# An antibody Fv against a Bacillaceae 5-formyltetrahydrofolate cyclo-ligase

The surface this antibody covers on 5-formyltetrahydrofolate cyclo-ligase takes in a lysine-rich helix near the N-terminus, short stretches of strand, and loops carrying aromatic, charged and glycine residues. All structures here are computed, and every effect on binding is a judgment from a structure prediction model, not a measurement.

Target sequence: MVDKKQLRKMIMQQLTEMPSEQYTSLSEKLASQLFLTSHWQQSKVVALTISRFPEVDTFPIINKAWSEGKQVAIPKCLPKTREMNFRIFSSYDNLEVVYSGLQEPVVDKTKSVQPSEIDLLIVPGVAYTLKGDRIGFGGGYYDRYLVDYNGFTLSLAFPQQVVNKIPLDQHDLPVQKIITITE

Starting antibody: VH: QVQLVESGPEMRKPGESLKISCKTSGYNMRTHYVAWVRQLPGKGLQWMGIIFPGLSTPRYHPSVQGHVTMSTDSSLTTAYLQWSSLKASDTGIYYCARAVSFGFLDMGENSWGQGTLVTVSS VL: DIQLTQSPDSLAVSLGERATINCKSSQSLYDEDTDDNLLAWYQHKSGQPPKLLFFWALGRVSGVSDRFSGSGSGTDFTLTIDNLQAEDVALYYCQHGLGDNRNFGQGTKLEIK

In silico complex, binder last:
Amino acid sequence: MVDKKQLRKMIMQQLTEMPSEQYTSLSEKLASQLFLTSHWQQSKVVALTISRFPEVDTFPIINKAWSEGKQVAIPKCLPKTREMNFRIFSSYDNLEVVYSGLQEPVVDKTKSVQPSEIDLLIVPGVAYTLKGDRIGFGGGYYDRYLVDYNGFTLSLAFPQQVVNKIPLDQHDLPVQKIITITE
Amino acid sequence: QVQLVESGPEMRKPGESLKISCKTSGYNMRTHYVAWVRQLPGKGLQWMGIIFPGLSTPRYHPSVQGHVTMSTDSSLTTAYLQWSSLKASDTGIYYCARAVSFGFLDMGENSWGQGTLVTVSS
Amino acid sequence: DIQLTQSPDSLAVSLGERATINCKSSQSLYDEDTDDNLLAWYQHKSGQPPKLLFFWALGRVSGVSDRFSGSGSGTDFTLTIDNLQAEDVALYYCQHGLGDNRNFGQGTKLEIK
């Protein structure tokens, strides 16, 4: 079994080499499968990230959520504590670029939400097993957040991100569902 | 089939304005940020900054902060680099590039424009 | 601000031999969150845009020959080119990915002896 670091690099290399048409097509298929789930259909508040390639494209998901009258929450990271504060945003004008080039909500233009207010949390990661094991990007932000989150969790996975086994440690928390391409 | 196509060579005098362009195709510009990198005469590559198209304020290297402006068009197909007042020391080749990321981190530039030669002389 | 110093500034190596290019950072490039070192390598041939060889010190980009290898950690990094070919003649740059800026090294010119 390769260690976590080697697994992340192998998967990220495969993802960064994905042709743009394939990236778009697979992202659209994953989003379509998400929209058919009861968890999506019943959710009023959905939490997710603003994606950057090679992450599954979340922009269609955000736009769909807004078109259905759902509220969308995105994280503001607190690097010193590795905590996340999810905040409702209603326009891409509510975002700012922070350290590392990520987009985070502007506090004055967004509203903080507690874990209990989020119906569906879409958890990012690098690699997954079909039973819900997950390796993130590092830093442990989602593993910390998941300790106190009691709503439904799922991840969207490109085929390259699904593996048979993941080298887990005691702090790695799974998600309840993996949506991937099964064809 | 990812392509970044820059505008053609420019000649200007010190004090003049200039806006050069980087037209992207073959991918969704919104999902990547664009870096600008220059090569001045006799020098190596110099990172100038990044912009995440359509959604954010650029991050500039201190050496060009206040001297250049990075922007994108409203259709998110073209990135721009702009000077309000050129200096002779701005002479060089200017590249736009599409950045690779991993989680929270930029990891370099994997697709590049062909470069724009900018010549600033009296 | 992180400064990268490459050595040598230029080198000439015979066809089929090994070329070694060093990059030294003024600060550690180790990132605790990713448990990796945030350094990239580029090849820049005259008349062409730069080409990414490695993201993170050891992550080879697809299509880059396995004659190229990266090593190092912290502040000291090495790019090695085995079995040097004529098409390897170029300028080579390291670039860091830590902090607010993405500075390049000054470059190393590689020539055939």

Numbering runs sequentially along each chain. Antibody residues are marked heavy or light, and all others belong to the target. Each step is compared with the parent sequence, the best design so far.

## CDR-H1, CDR-H3 and the light-chain loops

Step 1. What does heavy Tyr33Gln do in CDR-H1?

Prediction: Computed binding goes down. The tyrosine packs against target Arg52 and Gly101, which glutamine only grazes. A flat ring probably covers this patch better than a flexible amide, and new light-chain contacts with Arg82 and Gly138 do not compensate.

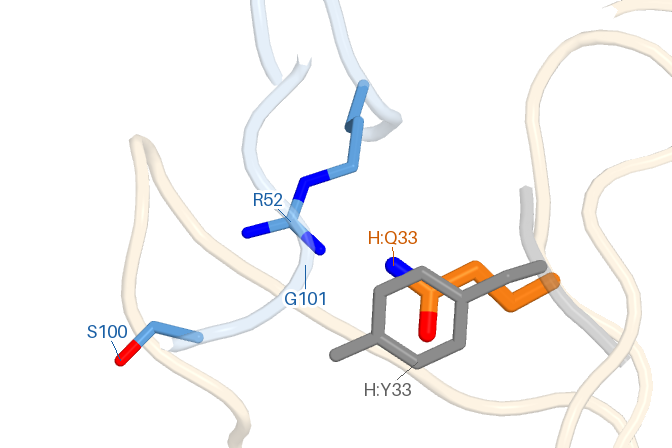
Heavy Tyr33Gln near Arg52, Ser100 and Gly101, with the old side chain gray, the new one orange and target residues blue. The close-ups each come from a single predicted structure, whose polar contacts are dashed; only those that persist from model to model count as bonds in the text.

Step 2. How does light Ser62Gln + Leu98Ile, in CDR-L2 and CDR-L3, fare?

Prediction: The pair is predicted to bind worse. Light Ser62 hydrogen-bonds to Glu17 in the parent, while light Leu98 just brushes Tyr99. The variant cannot be placed reliably. Glutamine may be too long for the serine's bonds, but neither substitution is tested alone.

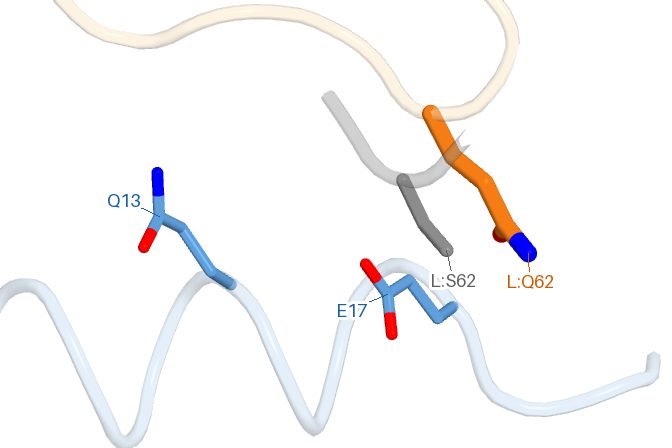
Light Ser62Gln beside Gln13 and Glu17.

Step 3. What about heavy Gly103Tyr in CDR-H3 + light Asp36Asn in CDR-L1?

Prediction: Predicted affinity is far lower, and no dependable pose emerges. A large ring replaces a glycine lying near Phe137, and the charge that pairs light Asp36 with Lys9 disappears. Either could be costly.

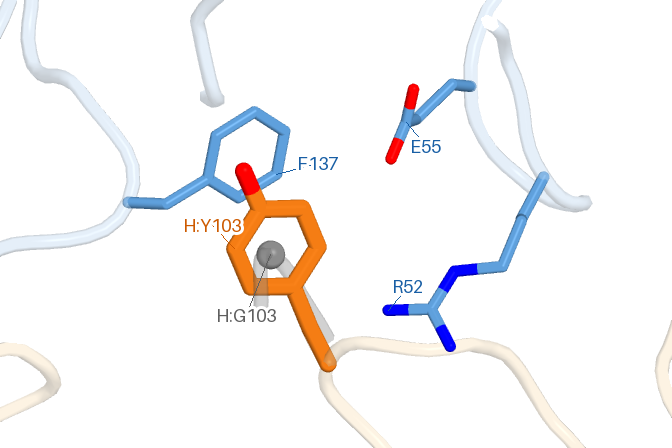
Heavy Gly103Tyr laid onto the parent's pose, with Arg52, Glu55 and Phe137.

Step 4. Does light Leu58Ile in CDR-L2 matter?

Prediction: It is predicted to be harmful. Leucine skims Lys9, whereas isoleucine keeps no consistent contact. Light Phe55 and light Arg60 also lose hold of Gln13, so branching nearer the backbone may shift this loop along the target helix.

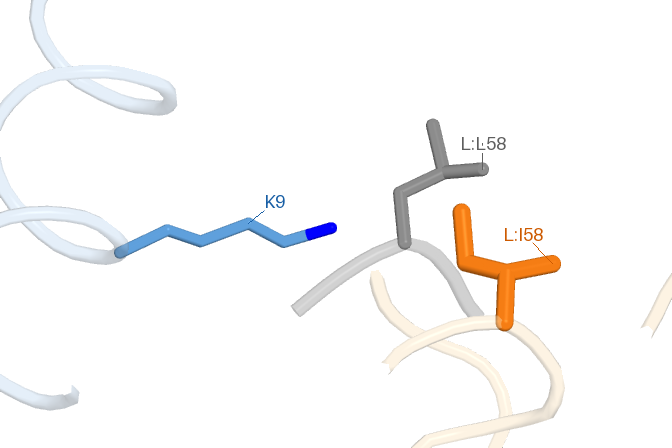
Light Leu58Ile next to Lys9.

## CDR-H3 and its neighbors

Step 5. What happens with heavy Gly103Val alone?

Prediction: Computed binding drops sharply, and the model cannot settle on a pose. Since glycine makes only faint contact with Phe137, its value probably lies in its small size or in the backbone angles it allows.

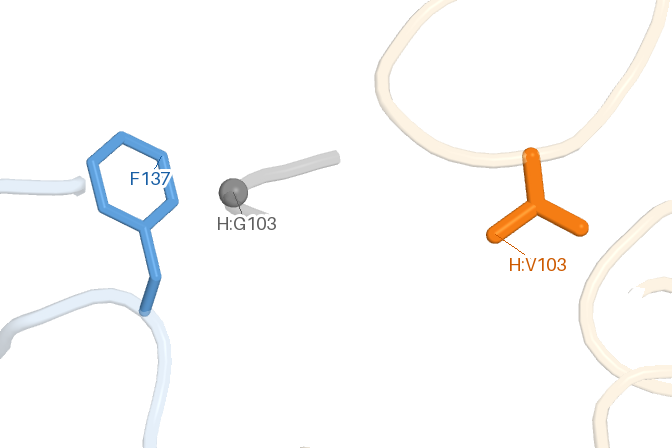
Heavy Gly103Val laid onto the parent's pose, near Phe137.

Step 6. Where does heavy Thr31Val + Ser101Gly, in CDR-H1 and CDR-H3, lead?

Prediction: The pair is predicted to bind better and becomes the parent sequence. Threonine packs against Tyr23 and makes a backbone hydrogen bond with Phe53; valine packs against both, a sensible nonpolar match. Glycine gives up the serine's packing on Arg52 and hydrogen bond to Phe53, but may let the loop settle differently. The credit cannot be divided.

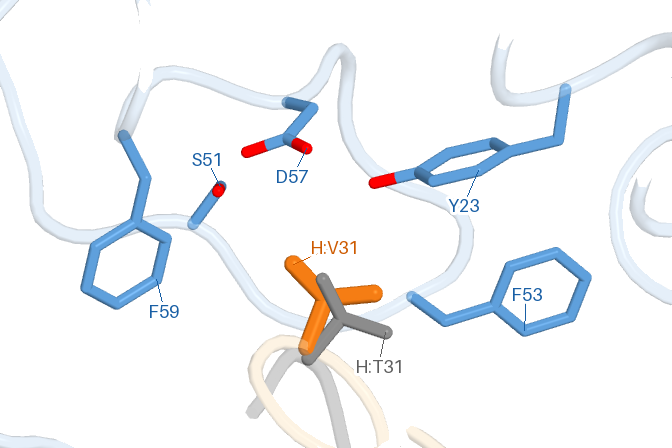
Heavy Thr31Val among Tyr23, Phe53 and Phe59.

Step 7. What follows from heavy Gly103Thr + light Glu32Tyr, the latter in CDR-L1?

Prediction: The combination is computed to be unfavorable. Tyrosine trades the glutamate's salt bridge to Arg82 for a hydrogen bond, and also packs against Gly139. Threonine loses the glycine's slight contact with Arg52, while neighboring heavy Phe102 leaves Met12 and Phe137. That fits a loop intolerant of added bulk, though the tyrosine may contribute.

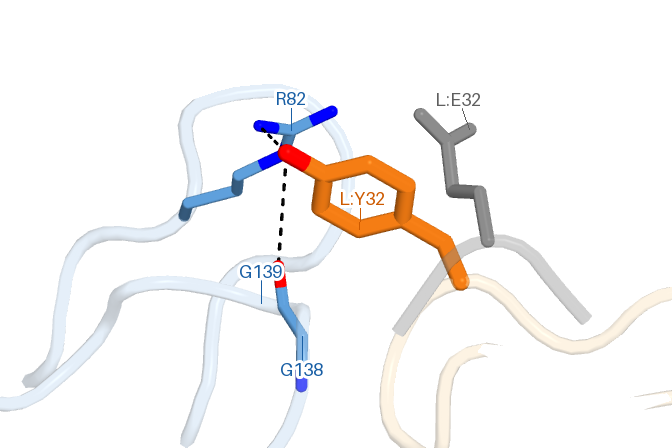
Light Glu32Tyr near Arg82, Gly138 and Gly139, with the old binder laid onto the new pose.

## CDR-H2 and the surrounding loops

Step 8. How does heavy Arg59Leu in CDR-H2 change things?

Prediction: Predicted affinity is lower. Arginine lies against Val97, while leucine makes no lasting contact with the target. Although leucine seems a natural partner for valine, it probably lacks the reach.

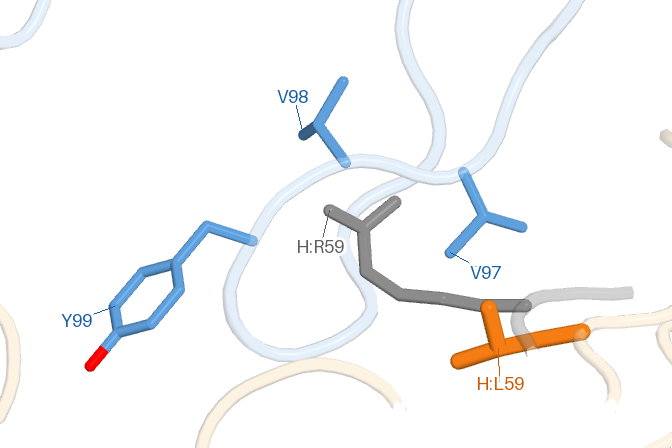
Heavy Arg59Leu beside Val97, Val98 and Tyr99.

Step 9. What comes of heavy Phe52Val + Phe102Trp, in CDR-H2 and CDR-H3?

Prediction: This variant is predicted to bind much worse, with no trustworthy placement. In the parent, heavy Phe52 rests on Val97, and heavy Phe102 sits among Met12, Pro54 and Phe137. Shrinking the first could leave a gap, and enlarging the second could crowd its pocket.

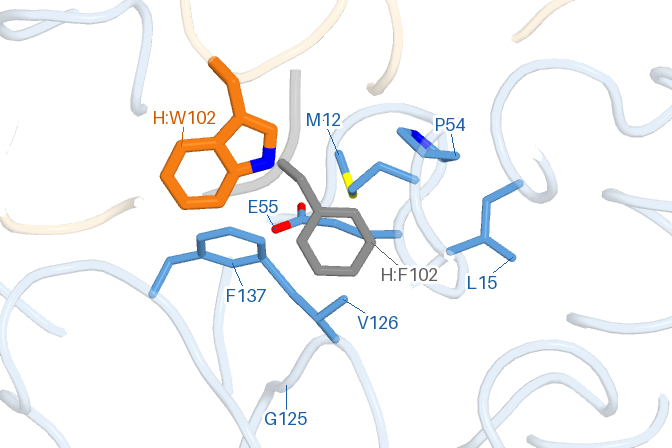
Heavy Phe102Trp laid onto the parent's pose, among Met12, Pro54 and Phe137.

Step 10. And heavy Phe102Tyr by itself?

Prediction: Computed binding goes down. Tyrosine retains Met12, Pro54 and Phe137 and adds Arg52 and Glu55, but heavy Leu55 loses Phe59. More contacts need not mean a better fit: the hydroxyl may be awkward to bury in a largely nonpolar pocket.

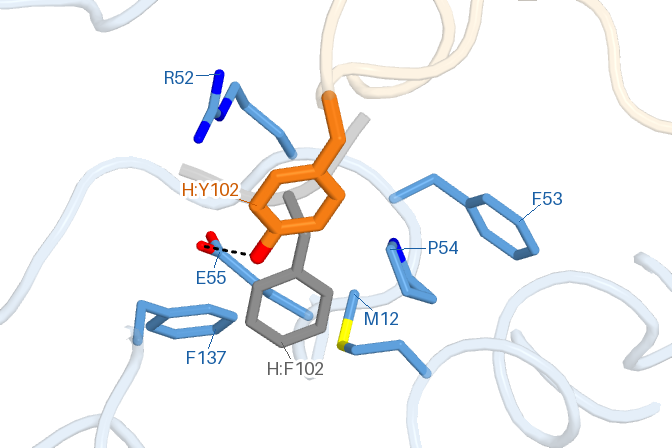
Heavy Phe102Tyr with Met12, Arg52, Pro54, Glu55 and Phe137, the old binder laid onto the new pose.

Step 11. What is the effect of heavy Ser56Tyr in CDR-H2 + light Asp35Glu in CDR-L1?

Prediction: The pair is computed to be strongly unfavorable, and its docking is uncertain. Heavy Ser56 sits at the edge of Val97 and Gln103, where a ring may not fit. Light Asp35 makes a backbone hydrogen bond with Lys5. The parent's contacts do not reveal which substitution matters more.

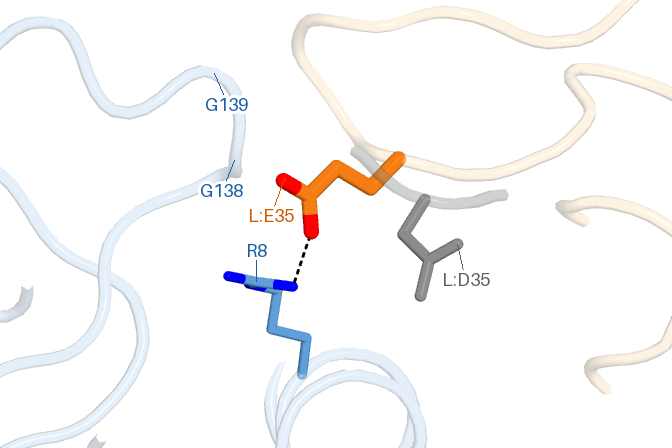
Light Asp35Glu near Arg8, Gly138 and Gly139.

Step 12. How about heavy Tyr33Phe + Ser56Gly?

Prediction: Computed binding falls steeply, without a credible pose. In this parent, heavy Tyr33 only grazes Ser51, Arg52 and Gln103, and heavy Ser56 is similarly loose against Val97 and Gln103. Each position loses a hydroxyl, but such faint contacts do not explain the drop.

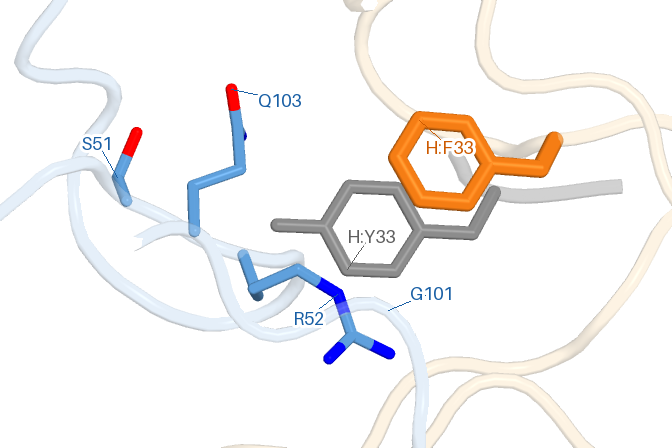
Heavy Tyr33Phe near Ser51, Arg52, Gly101 and Gln103.

## CDR-L1 and the heavy-chain loops

Step 13. What does heavy Asn110Asp in CDR-H3 + light Asp33Glu in CDR-L1 bring?

Prediction: Predicted affinity is higher, and both substitutions join the parent sequence. Heavy position 110 goes from no regular contact to brushing Thr16. Light position 33 exchanges a salt bridge with Arg82 and a backbone bond with Gly139 for packing against Gly139 and Gly140. Light Glu32 also lets go of Arg82, while heavy Tyr33 engages Gly101 and Gln103. The gain may reflect a reseating of the interface, and neither substitution can claim it alone.

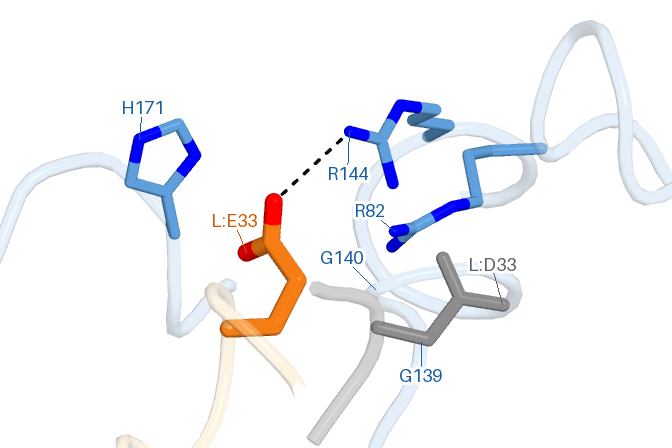
Light Asp33Glu near Arg82, Gly139 and Gly140, with the old binder laid onto the new pose.

Step 14. How does heavy Asn28Asp + Phe104Tyr, in CDR-H1 and CDR-H3, turn out?

Prediction: It is predicted to be very harmful, leaving the pose unresolved. Heavy Asn28 has only marginal contact with Ser20, whereas heavy Phe104 packs against Tyr99 and Ser100. An extra hydroxyl on that ring could be hard to accommodate, but the new charge may also matter.

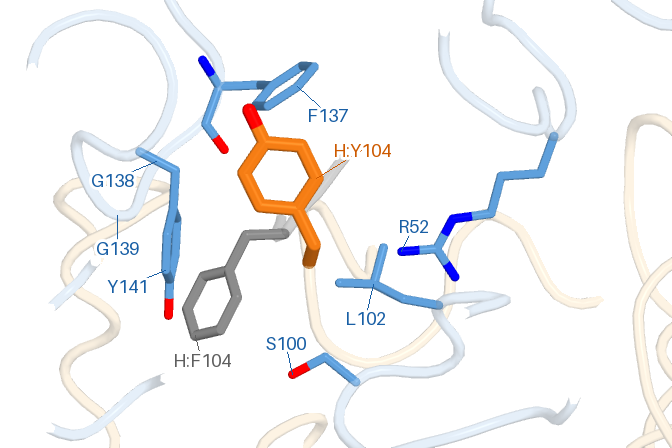
Heavy Phe104Tyr laid onto the parent's pose, among Ser100, Leu102, Phe137 and Tyr141.

Step 15. What does heavy Tyr33Phe do alone, on the current parent?

Prediction: Computed binding goes up, and the substitution is carried forward. Phenylalanine gives up hydrogen bonds to the backbone of Gly101 and Gln103, but keeps packing against both and against Arg52, and adds Val97. Heavy Phe104 gains Cys77 and Leu102. Taken with step 1, this suggests that the ring matters more than the hydroxyl. It also casts suspicion on heavy Ser56Gly in step 12, although that parent was different.

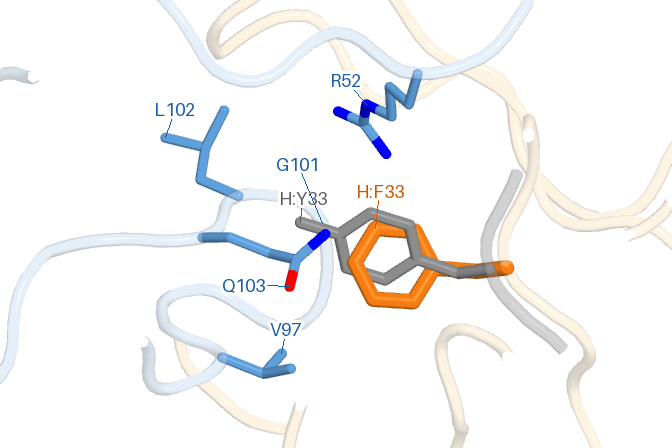
Heavy Tyr33Phe among Arg52, Val97, Gly101 and Gln103.

Step 16. What results from heavy His32Asn in CDR-H1 + heavy Phe102Met?

Prediction: The pair is predicted to bind far worse. Asparagine packs against Phe53, which histidine only skims. Methionine keeps Met12, Glu55 and Phe137 but loses Pro54, Gly125 and Val126, suggesting that a flexible chain fills this pocket less well than a ring.

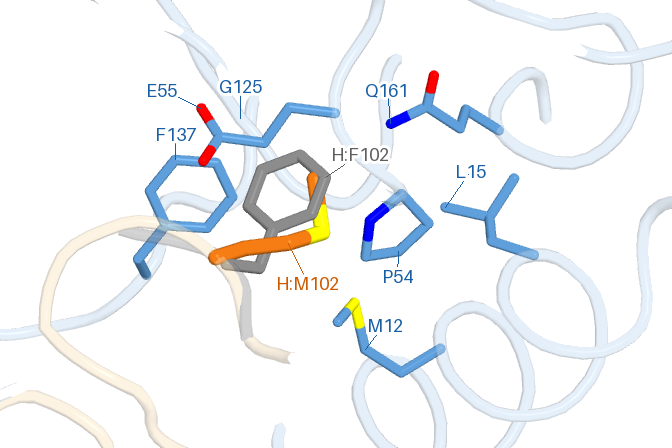
Heavy Phe102Met among Met12, Pro54, Glu55, Gly125 and Phe137.

Step 17. And heavy His32Asn on its own?

Prediction: Predicted affinity is lower, though less severely. Asparagine again packs against Phe53, but heavy Val100 loses its packing there and heavy Gly101 its backbone hydrogen bond. Histidine may help position CDR-H3. The milder loss implies that methionine adds its own penalty in step 16.

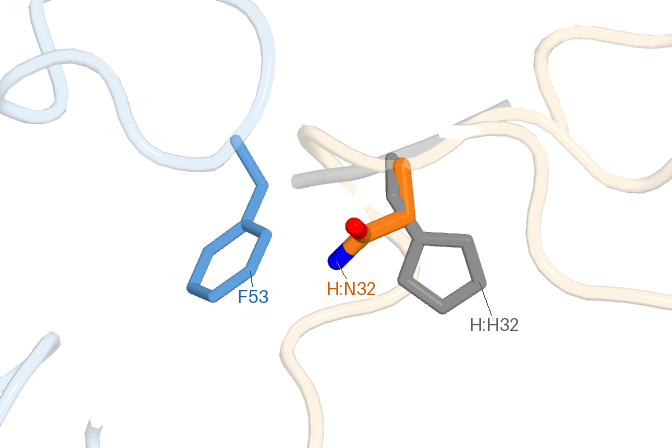
Heavy His32Asn beside Phe53.

## The interface as a whole

The best design comes from step 15 and carries heavy Thr31Val + Tyr33Phe + Ser101Gly + Asn110Asp, with light Asp33Glu. It is predicted to bind far better than the starting antibody, with moderate confidence in the modelled interface.

Final antibody: VH: QVQLVESGPEMRKPGESLKISCKTSGYNMRVHFVAWVRQLPGKGLQWMGIIFPGLSTPRYHPSVQGHVTMSTDSSLTTAYLQWSSLKASDTGIYYCARAVGFGFLDMGEDSWGQGTLVTVSS VL: DIQLTQSPDSLAVSLGERATINCKSSQSLYDEETDDNLLAWYQHKSGQPPKLLFFWALGRVSGVSDRFSGSGSGTDFTLTIDNLQAEDVALYYCQHGLGDNRNFGQGTKLEIK

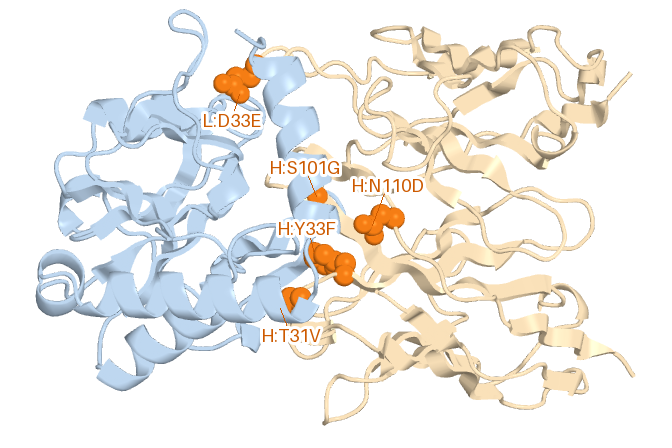
The final complex, with the target pale blue, the binder pale orange and side chains that differ from the start as orange spheres.

So what does this target want? The predictions favor phenylalanine at heavy 102, in the pocket lined by Met12, Pro54, Val126 and Phe137, and at heavy 33, over Arg52 and Val97. Heavy Phe104 adds packing against Cys77, Leu102 and Tyr141. Glycine is preferred at heavy 103, where the final model shows backbone hydrogen bonds with Arg52 and Glu55. Heavy Val31 and heavy Gly101, favored as a pair, lie against Phe53.

Acidic side chains meet the target's positive charges in that model: heavy Asp106 pairs with Arg52, light Asp35 with Lys5, and light Asp36 with Lys9. Light Glu33 packs along the glycine loop, favored together with heavy Asp110.

The predictions also favor keeping heavy His32, heavy Arg59 and light Leu58, and, on evidence from paired substitutions only, small polar serines at heavy 56 and light 62. They argue against adding bulk at heavy 103, putting tyrosine or methionine at heavy 102, and replacing the ring at heavy 33 with glutamine.